# Fitting an antibody to an acidic face of a ring nuclease

A surface crowded with carboxylates is awkward to bind. Covering those groups strips away their water, so a binder must repay them with charges or hydrogen bonds while also fitting the nonpolar patches between them. Here that problem was posed by the helices and strands of a CRISPR system ring nuclease SSO2081-like domain-containing protein, and the binder was an antibody Fv. Nothing was measured: the structures were predictions, and every binding outcome was inferred from them.

Target sequence: MPGILNPVTAACDQGYVPDEIWVLSNPGVAEYVAKATDRFEVIVDAYGGDADVSVHDLDDETDFPDIIEFYRSTIEAARETGDTIAVDVTPGRKFMSAIAFQAGFKFDADHVFYFHRKAGGYYGQFYAEIPRTATDLIDFKEVL

Starting design: VH: QITLKESGPTLVKPTQTLTLTCTVSGFSLRRKKVHWIRQPPGKALEWLGVIQSAGWTKYNAAFMSRLTITKDNSKNQVVLTMNNMDPVDTATYYCARRLSGFRALAYWGQGTLVTVSS VL: DIQMTQSPSSLSASVGDRVTITCKASQDYSNSVAWYQQKPGKAPKLLIYDVSTRQTGVPDRFSGSGYGTDFTFTISSLQPEDIATYFCQQDFLGRFTFGQGTKLEIK

Computed backbone of the complex, before any changes:
Amino acid sequence: MPGILNPVTAACDQGYVPDEIWVLSNPGVAEYVAKATDRFEVIVDAYGGDADVSVHDLDDETDFPDIIEFYRSTIEAARETGDTIAVDVTPGRKFMSAIAFQAGFKFDADHVFYFHRKAGGYYGQFYAEIPRTATDLIDFKEVL
Amino acid sequence: QITLKESGPTLVKPTQTLTLTCTVSGFSLRRKKVHWIRQPPGKALEWLGVIQSAGWTKYNAAFMSRLTITKDNSKNQVVLTMNNMDPVDTATYYCARRLSGFRALAYWGQGTLVTVSS
Amino acid sequence: DIQMTQSPSSLSASVGDRVTITCKASQDYSNSVAWYQQKPGKAPKLLIYDVSTRQTGVPDRFSGSGYGTDFTFTISSLQPEDIATYFCQQDFLGRFTFGQGTKLEIK
Repeated sequence: MPGILNPVTAACDQGYVPDEIWVLSNPGVAEYVAKATDRFEVIVDAYGGDADVSVHDLDDETDFPDIIEFYRSTIEAARETGDTIAVDVTPGRKFMSAIAFQAGFKFDADHVFYFHRKAGGYYGQFYAEIPRTATDLIDFKEVL
Repeated sequence: QITLKESGPTLVKPTQTLTLTCTVSGFSLRRKKVHWIRQPPGKALEWLGVIQSAGWTKYNAAFMSRLTITKDNSKNQVVLTMNNMDPVDTATYYCARRLSGFRALAYWGQGTLVTVSS
Repeated sequence: DIQMTQSPSSLSASVGDRVTITCKASQDYSNSVAWYQQKPGKAPKLLIYDVSTRQTGVPDRFSGSGYGTDFTFTISSLQPEDIATYFCQQDFLGRFTFGQGTKLEIK
């Protein structure tokens, strides 16, 4: 649970409080995604925001055309309304992070975030439990 | 002021396709979801489906083989299409919107009764 | 595949009585339960969301509680204008499920 929540919390702490959060789900993680969406709403509310959380369900975690279309359609829809767009590559399996990273650049998101813990002793801890000097929200659009 | 209003035929013959339009005001379909719910006379509410801001849809499994929800963001319209209507599909049909940030329907249309009979 | 089992299906009570309606979810997916009031010929009206939060303008006599799969809606002191059908609702990944409804009447 911290792995999916901490990037959103760190983004909010930096002033990136989202109005919409889009989550990609599949049958193997559906229950965890359902609980995570509750926590996203609580986190954003705690930072003074009001986020609408949406979930896209994959039939299979390797449906690459559907995964790519998810990123394309959500990023382009947000751009058409003038919204700031961030893609988080922290959670998920390696191939999902790779696709999310490529999609963030290909479809020109404003940010491509990765939540980095500077020391291994903090794995499995929530953001509020980690000293700020031990965390880094990396934005690949800024460093690459 | 957020409003939703259902429009379309009130009488449909069995096997025909129902098309209902939800016209919205006070918010953007580019940013907000719209749900469809129906209620057979004297019976419980049945959730039919939702169209999300980016155009993705989710449907109640009981209806997904004959149900389609589409939208036109520029016209502020959401369209429900249900194929192969049967007398058991007689119901009041509602479109509704969530309370922002919460999983509850705060804004409802007045509803439109659709009767399916010969 | 979430089902909401609402009970009782109908209820008769006197003005001033405490009224309790329950819903059981078939699975413990979230605490995002809502309660609606529907009067004849009208669209449903949201009363309670997130299990226990009253919608703006809803009187204090309406409350909600619950944990896990068991949720309760209470009217602390029944008023004549509370005659209606009440529905619970839960969500799972953006798919909504309503309870069967409870028809509330005044004795």

Each variant was built on the template, meaning the best design up to that point, and compared with it. Binder residues carry the prefix VH or VL, and residues without a prefix belong to the target. Numbering runs sequentially along each chain and follows no antibody scheme.

## 1. Leucine in place of VH Arg31

In CDR-H1, VH Arg31 formed a salt bridge with Asp83 in a target loop, and lay against Thr81 while hydrogen bonding to its backbone. With leucine there, the variant ranked far lower. No reliable pose emerged, so new contacts could not be read, but a hydrocarbon side chain can supply neither polar interaction, which probably explained the drop.

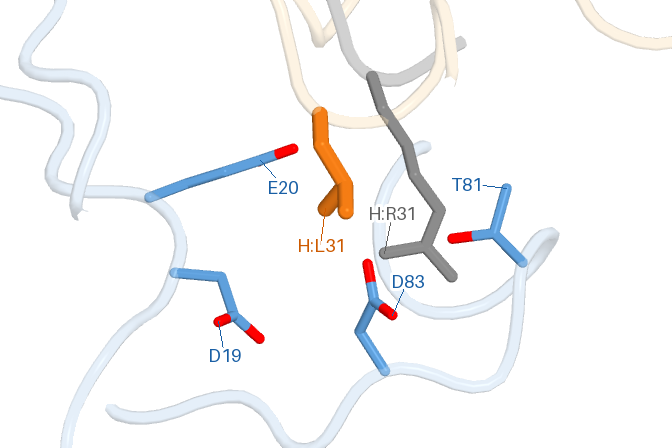
Leucine (orange) in place of VH Arg31 (gray), with target residues including Thr81 and Asp83 in blue. Dashes in these pictures mark polar contacts in a single prediction; the text goes by what most predictions agree on, which may be fewer bonds.

## 2. Phenylalanine in place of VL Leu93

VL Leu93, in CDR-L3, nestled among Ala30, Val33 and Ala34 on a helix and Val55 on a strand. Phenylalanine was predicted to impair binding severely, and the arrangement of the complex became uncertain. Since both side chains are hydrophobic, the likely trouble was the ring's size and rigidity.

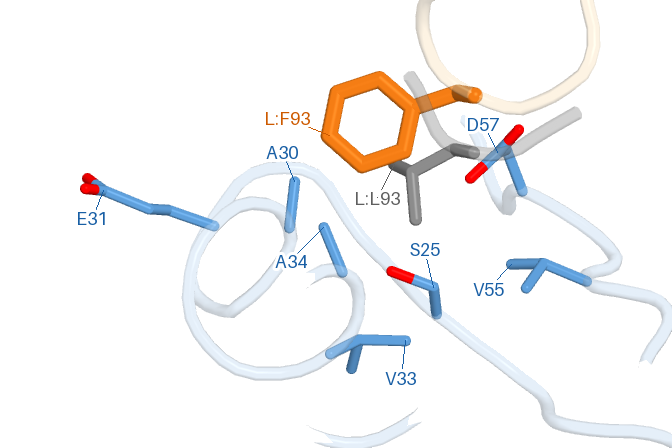
Phenylalanine in place of VL Leu93, shown with Ala30, Val33, Ala34 and Val55.

## 3. Histidine in place of VH Arg103

From CDR-H3, VH Arg103 made salt bridges to Asp38 and Glu41, and both touched and hydrogen bonded to Thr37. The histidine swap was predicted to be harmless but no improvement, and it was not kept. Histidine hydrogen bonded to both carboxylates and leaned on Glu41, which may have compensated for the lost salt bridges.

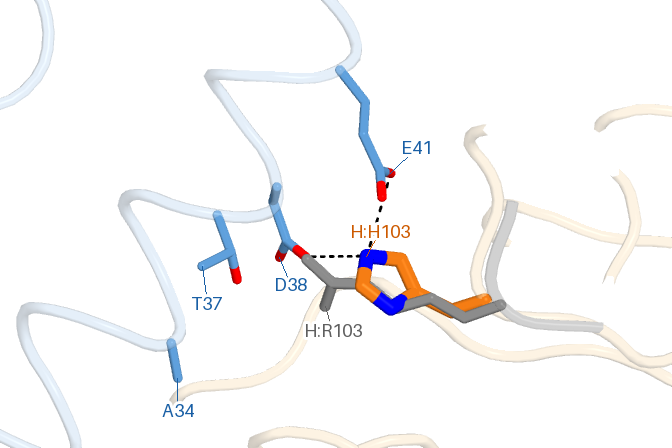
Histidine in place of VH Arg103, shown with Thr37, Asp38 and Glu41.

## 4. Aspartate in place of VH Arg30

VH Arg30, in CDR-H1, paired with Glu80 and rested on Thr81. Reversing its charge gave a variant that scored far below the template and could not be placed with confidence. Aspartate presumably turned an attraction into a repulsion on this acidic stretch.

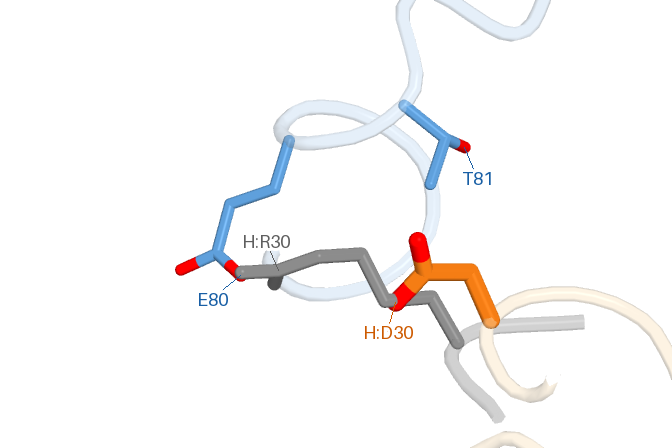
Aspartate in place of VH Arg30, shown with Glu80 and Thr81.

## 5. Asparagine in place of VH Trp56

The indole of VH Trp56, in CDR-H2, lay against Trp22 and His56 on the strands and Glu69 on a helix, with a hydrogen bond to Ser73. Asparagine was predicted to be very harmful, leaving no trustworthy pose. Its small amide can hydrogen bond, but probably could not replace the broad ring surface.

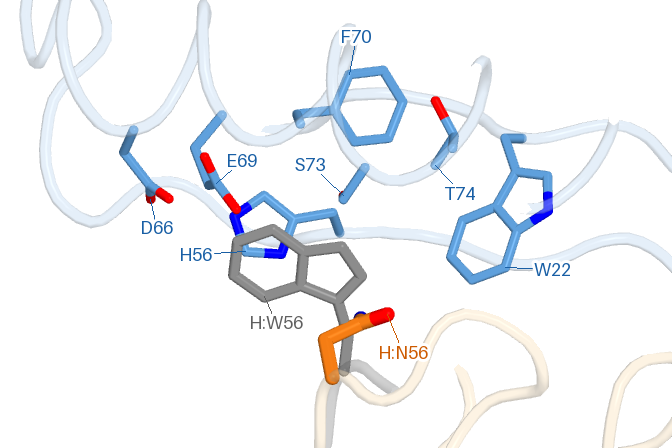
Asparagine in place of VH Trp56, overlaid on the template's pose with Trp22, His56, Glu69 and Ser73.

## 6. Asparagine in place of VH Arg31

This swap put a neutral polar group where VH Arg31 had engaged Thr81 and Asp83. It ranked far lower, and its binding geometry was unresolved. Taken with the leucine result, this suggested that polarity alone was insufficient and that the position needed arginine's charge, its reach, or both.

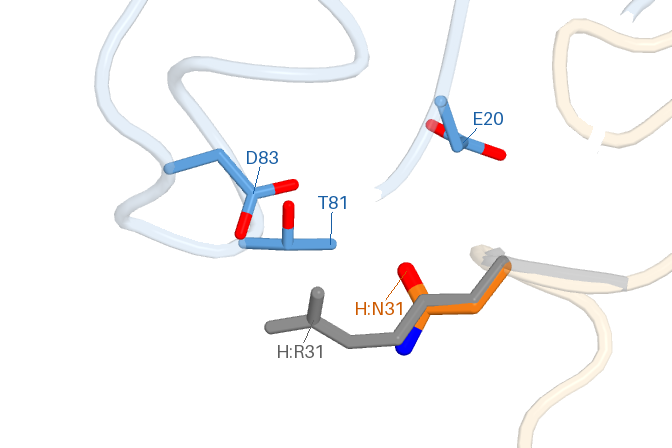
Asparagine in place of VH Arg31, overlaid on the template's pose with Glu20, Thr81 and Asp83.

## 7. Arginine in place of VL Leu93

Arginine brought a positive charge to the spot where VL Leu93 met Ala30, Val33, Ala34 and Val55. It was predicted to diminish binding greatly, and no dependable complex was obtained. Although the wider site is acidic, these alanines and valines would offer little compensation for burying a charge.

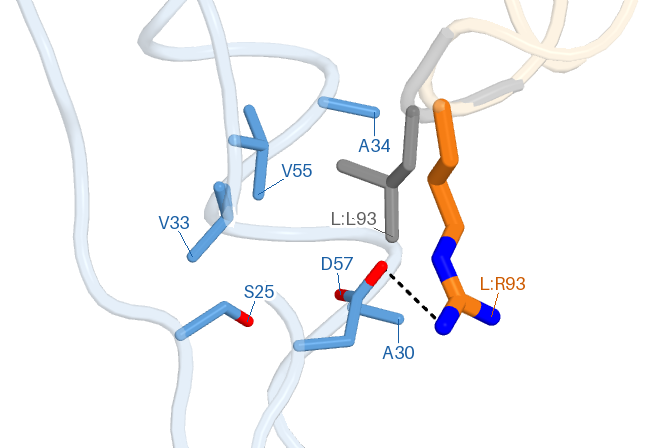
Arginine in place of VL Leu93, shown with Ala30, Val33, Val55 and Asp57.

## 8. Glycine in place of VL Arg95

VL Arg95, in CDR-L3, formed a salt bridge with Asp57 on a target strand. The glycine variant scored far below the template, with its placement in doubt. Losing the ion pair was one plausible cause and a more flexible loop was another, and this swap could not separate them.

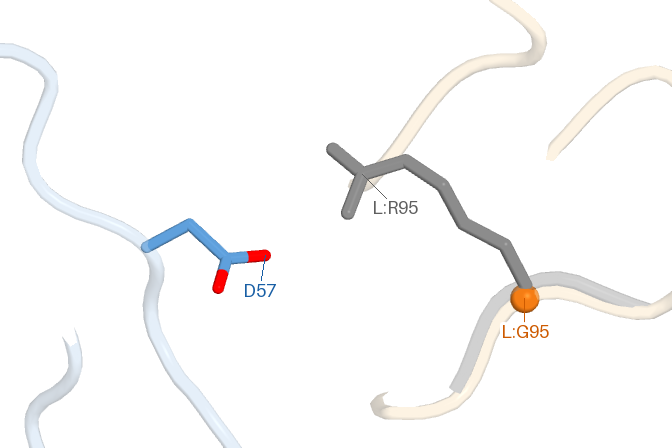
Glycine in place of VL Arg95, shown with Asp57.

## 9. Phenylalanine in place of VH Lys58

VH Lys58, in CDR-H2, also paired with Asp57, and it hydrogen bonded to the backbone of Val55. Phenylalanine was predicted to impair binding badly. There was no credible pose to inspect, but a phenyl ring would be expected to leave both the carboxylate and the backbone without lysine's support.

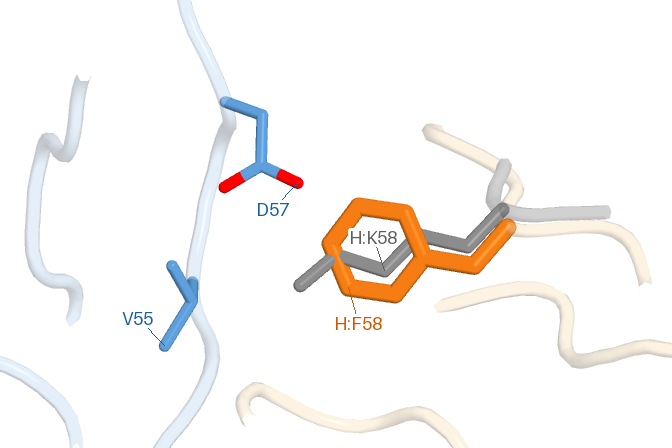
Phenylalanine in place of VH Lys58, shown with Val55 and Asp57.

## 10. Arginine in place of VH Trp56

Here a long, charged side chain replaced the indole that touched Trp22, His56, Glu69 and Ser73. The variant ranked far lower and had no well-defined binding mode. Any attraction to Glu69 apparently could not make up for losing an aromatic ring.

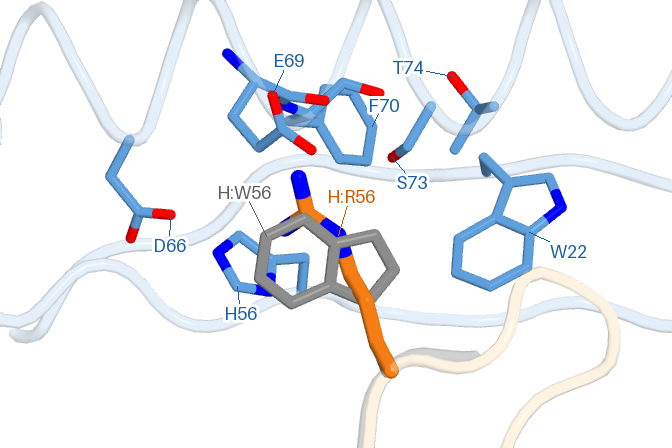
Arginine in place of VH Trp56, overlaid on the template's pose with Trp22, His56 and Glu69.

## 11. Tyrosine in place of VL Leu93

Tyrosine was tried where VL Leu93 fitted against Ala30, Val33, Ala34 and Val55. The swap was predicted to be strongly harmful, and the pose was again unreliable. Phenylalanine, arginine and tyrosine are all larger than leucine, so limited room was the simplest shared explanation.

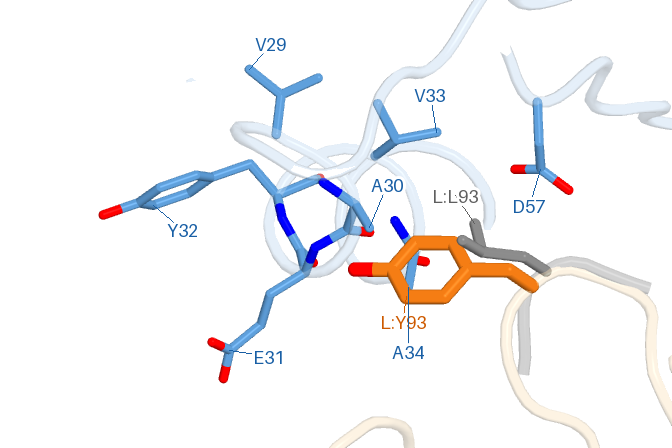
Tyrosine in place of VL Leu93, overlaid on the template's pose with Ala30, Val33 and Ala34.

## 12. Phenylalanine in place of VH Trp56

The template was still the starting design, with VH Trp56 against Trp22, His56 and Glu69 and hydrogen bonded to Ser73. Phenylalanine was predicted to improve binding, and this variant became the template.

The new ring kept Trp22 and His56 as neighbors and settled against Phe70 and Ser73, giving up the hydrogen bond and the Glu69 contact. Elsewhere, Asp52 exchanged its salt bridge with VH Lys33 for one with VH Lys32 and gained a hydrogen bond from the backbone of VH Gly101. Alongside asparagine and arginine, this result implied that aromatic packing mattered more here than hydrogen bonding. The smaller ring may have fitted better, though the changes around Asp52 could also have contributed.

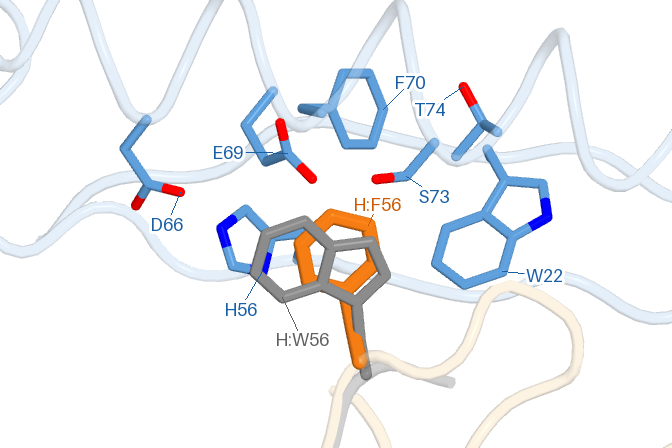
Phenylalanine in place of VH Trp56, shown with Trp22, His56, Phe70 and Ser73.

## 13. Threonine in place of VH Phe102

VH Phe102, in CDR-H3, had no consistent contact with the target. The threonine variant scored above the template and replaced it.

Threonine only grazed Glu41 and Asp52, while VH Arg98 lost its salt bridge to Glu41 and VL Phe92 lost contact with Ala30. These contacts did not explain the gain. Conceivably a small polar residue was easier to accommodate near the carboxylates.

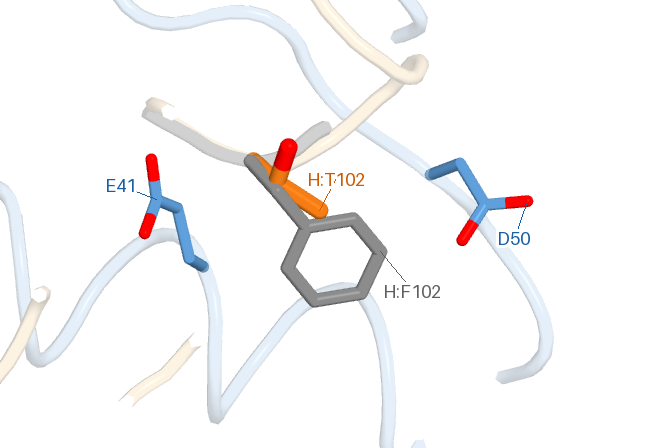
Threonine in place of VH Phe102, shown with the target's Glu41 and Asp50.

## 14. Lysine in place of VH Arg103

In the current template, VH Arg103 hydrogen bonded to Thr37, pressed against Asp38 and formed salt bridges with Asp38 and Glu41. Lysine was predicted to boost binding and was carried forward.

It preserved both salt bridges and the hydrogen bond, added a hydrogen bond to the backbone of Thr37, and lay along Thr37 and Glu41. Histidine had roughly matched arginine, so the site seemed to accept several kinds of donor. Lysine's compact charge on a flexible chain may simply have fitted this helix best.

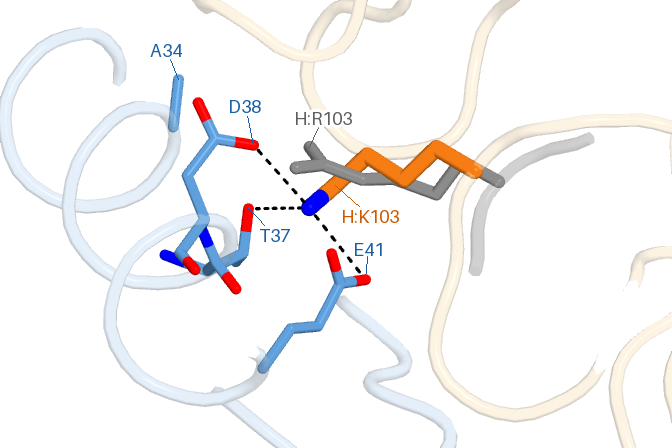
Lysine in place of VH Arg103, shown with Thr37, Asp38 and Glu41.

## 15. Leucine in place of VH Arg31

The first swap was repeated on the updated template, where VH Arg31 still touched Thr81 and paired with Asp83 but lacked the backbone hydrogen bond. Once more leucine ranked far lower, without a convincing pose. This pointed to the salt bridge as the more important of arginine's polar interactions.

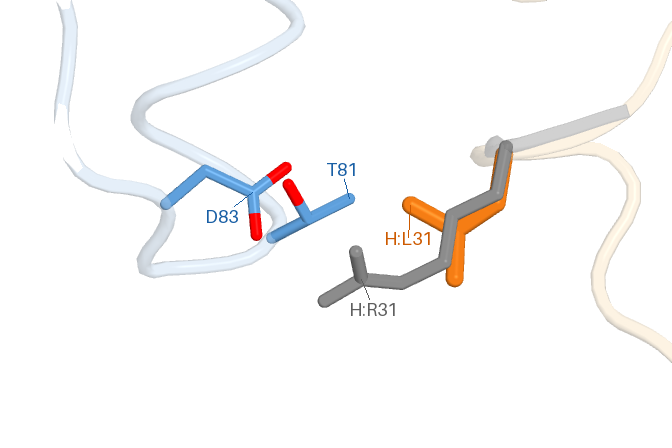
Leucine in place of VH Arg31, overlaid on the template's pose with Thr81 and Asp83.

## 16. Leucine in place of VL Ser32

VL Ser32, in CDR-L1, made only glancing contact with Asp38. The leucine variant scored about level with the template and was not adopted. Leucine rested against Asp38, as did VH Lys103, which lost its hydrogen bond to the Thr37 backbone. The added packing and the lost bond may have cancelled out.

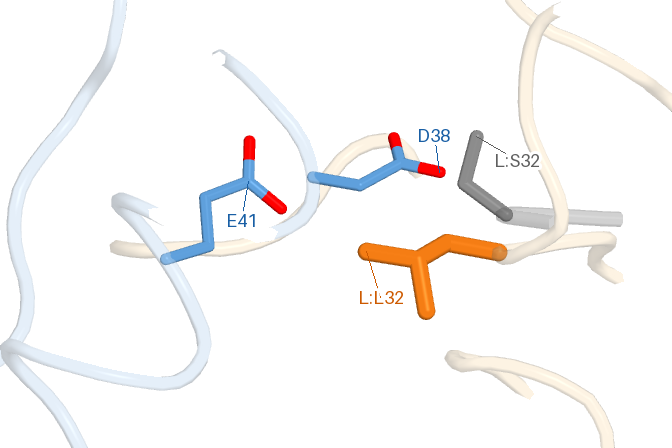
Leucine in place of VL Ser32, shown with Asp38 and Glu41.

## The final design and what the target favors

Variant 14 was the best overall and ranked far higher than the start, with a confidently predicted interface. It carried phenylalanine in place of VH Trp56, threonine in place of VH Phe102 and lysine in place of VH Arg103.

Final design: VH: QITLKESGPTLVKPTQTLTLTCTVSGFSLRRKKVHWIRQPPGKALEWLGVIQSAGFTKYNAAFMSRLTITKDNSKNQVVLTMNNMDPVDTATYYCARRLSGTKALAYWGQGTLVTVSS VL: DIQMTQSPSSLSASVGDRVTITCKASQDYSNSVAWYQQKPGKAPKLLIYDVSTRQTGVPDRFSGSGYGTDFTFTISSLQPEDIATYFCQQDFLGRFTFGQGTKLEIK

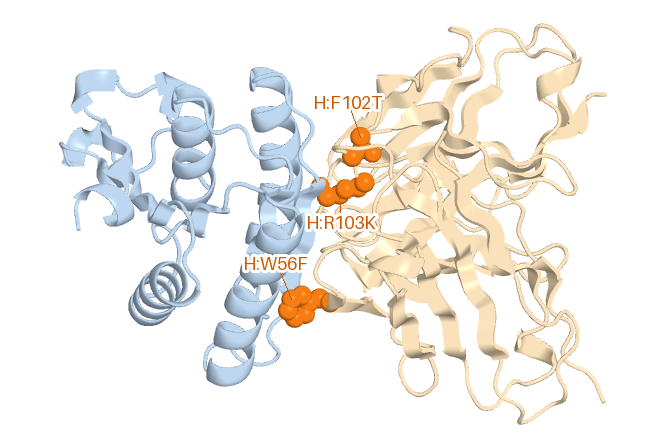
The whole final complex, with the target in pale blue, the binder in pale orange and the side chains that differ from the start as orange spheres.

The predictions favored long, positively charged side chains opposite the target's carboxylates: VH Arg31 at Asp83, VH Lys58 and VL Arg95 at Asp57, and VH Lys103 at Asp38 and Glu41. VH Arg30 was also much preferred to aspartate, although it touched only Thr81 in the final model. Other contacts, such as VH Lys32 with Asp52 and VH Lys33 with Val53 and Ser54, went untested by direct swaps.

On the nonpolar patches, the predictions favored fit over bulk: a compact aromatic ring at VH position 56 against Trp22, His56 and Phe70, and leucine at VL position 93 among the alanines and valines. At VH position 102, threonine was preferred to phenylalanine. The changes to avoid, by these predictions, were removing the positive partners of Asp57 or Asp83, placing an acid near Glu80, putting a nonaromatic polar residue at VH position 56, and enlarging VL Leu93.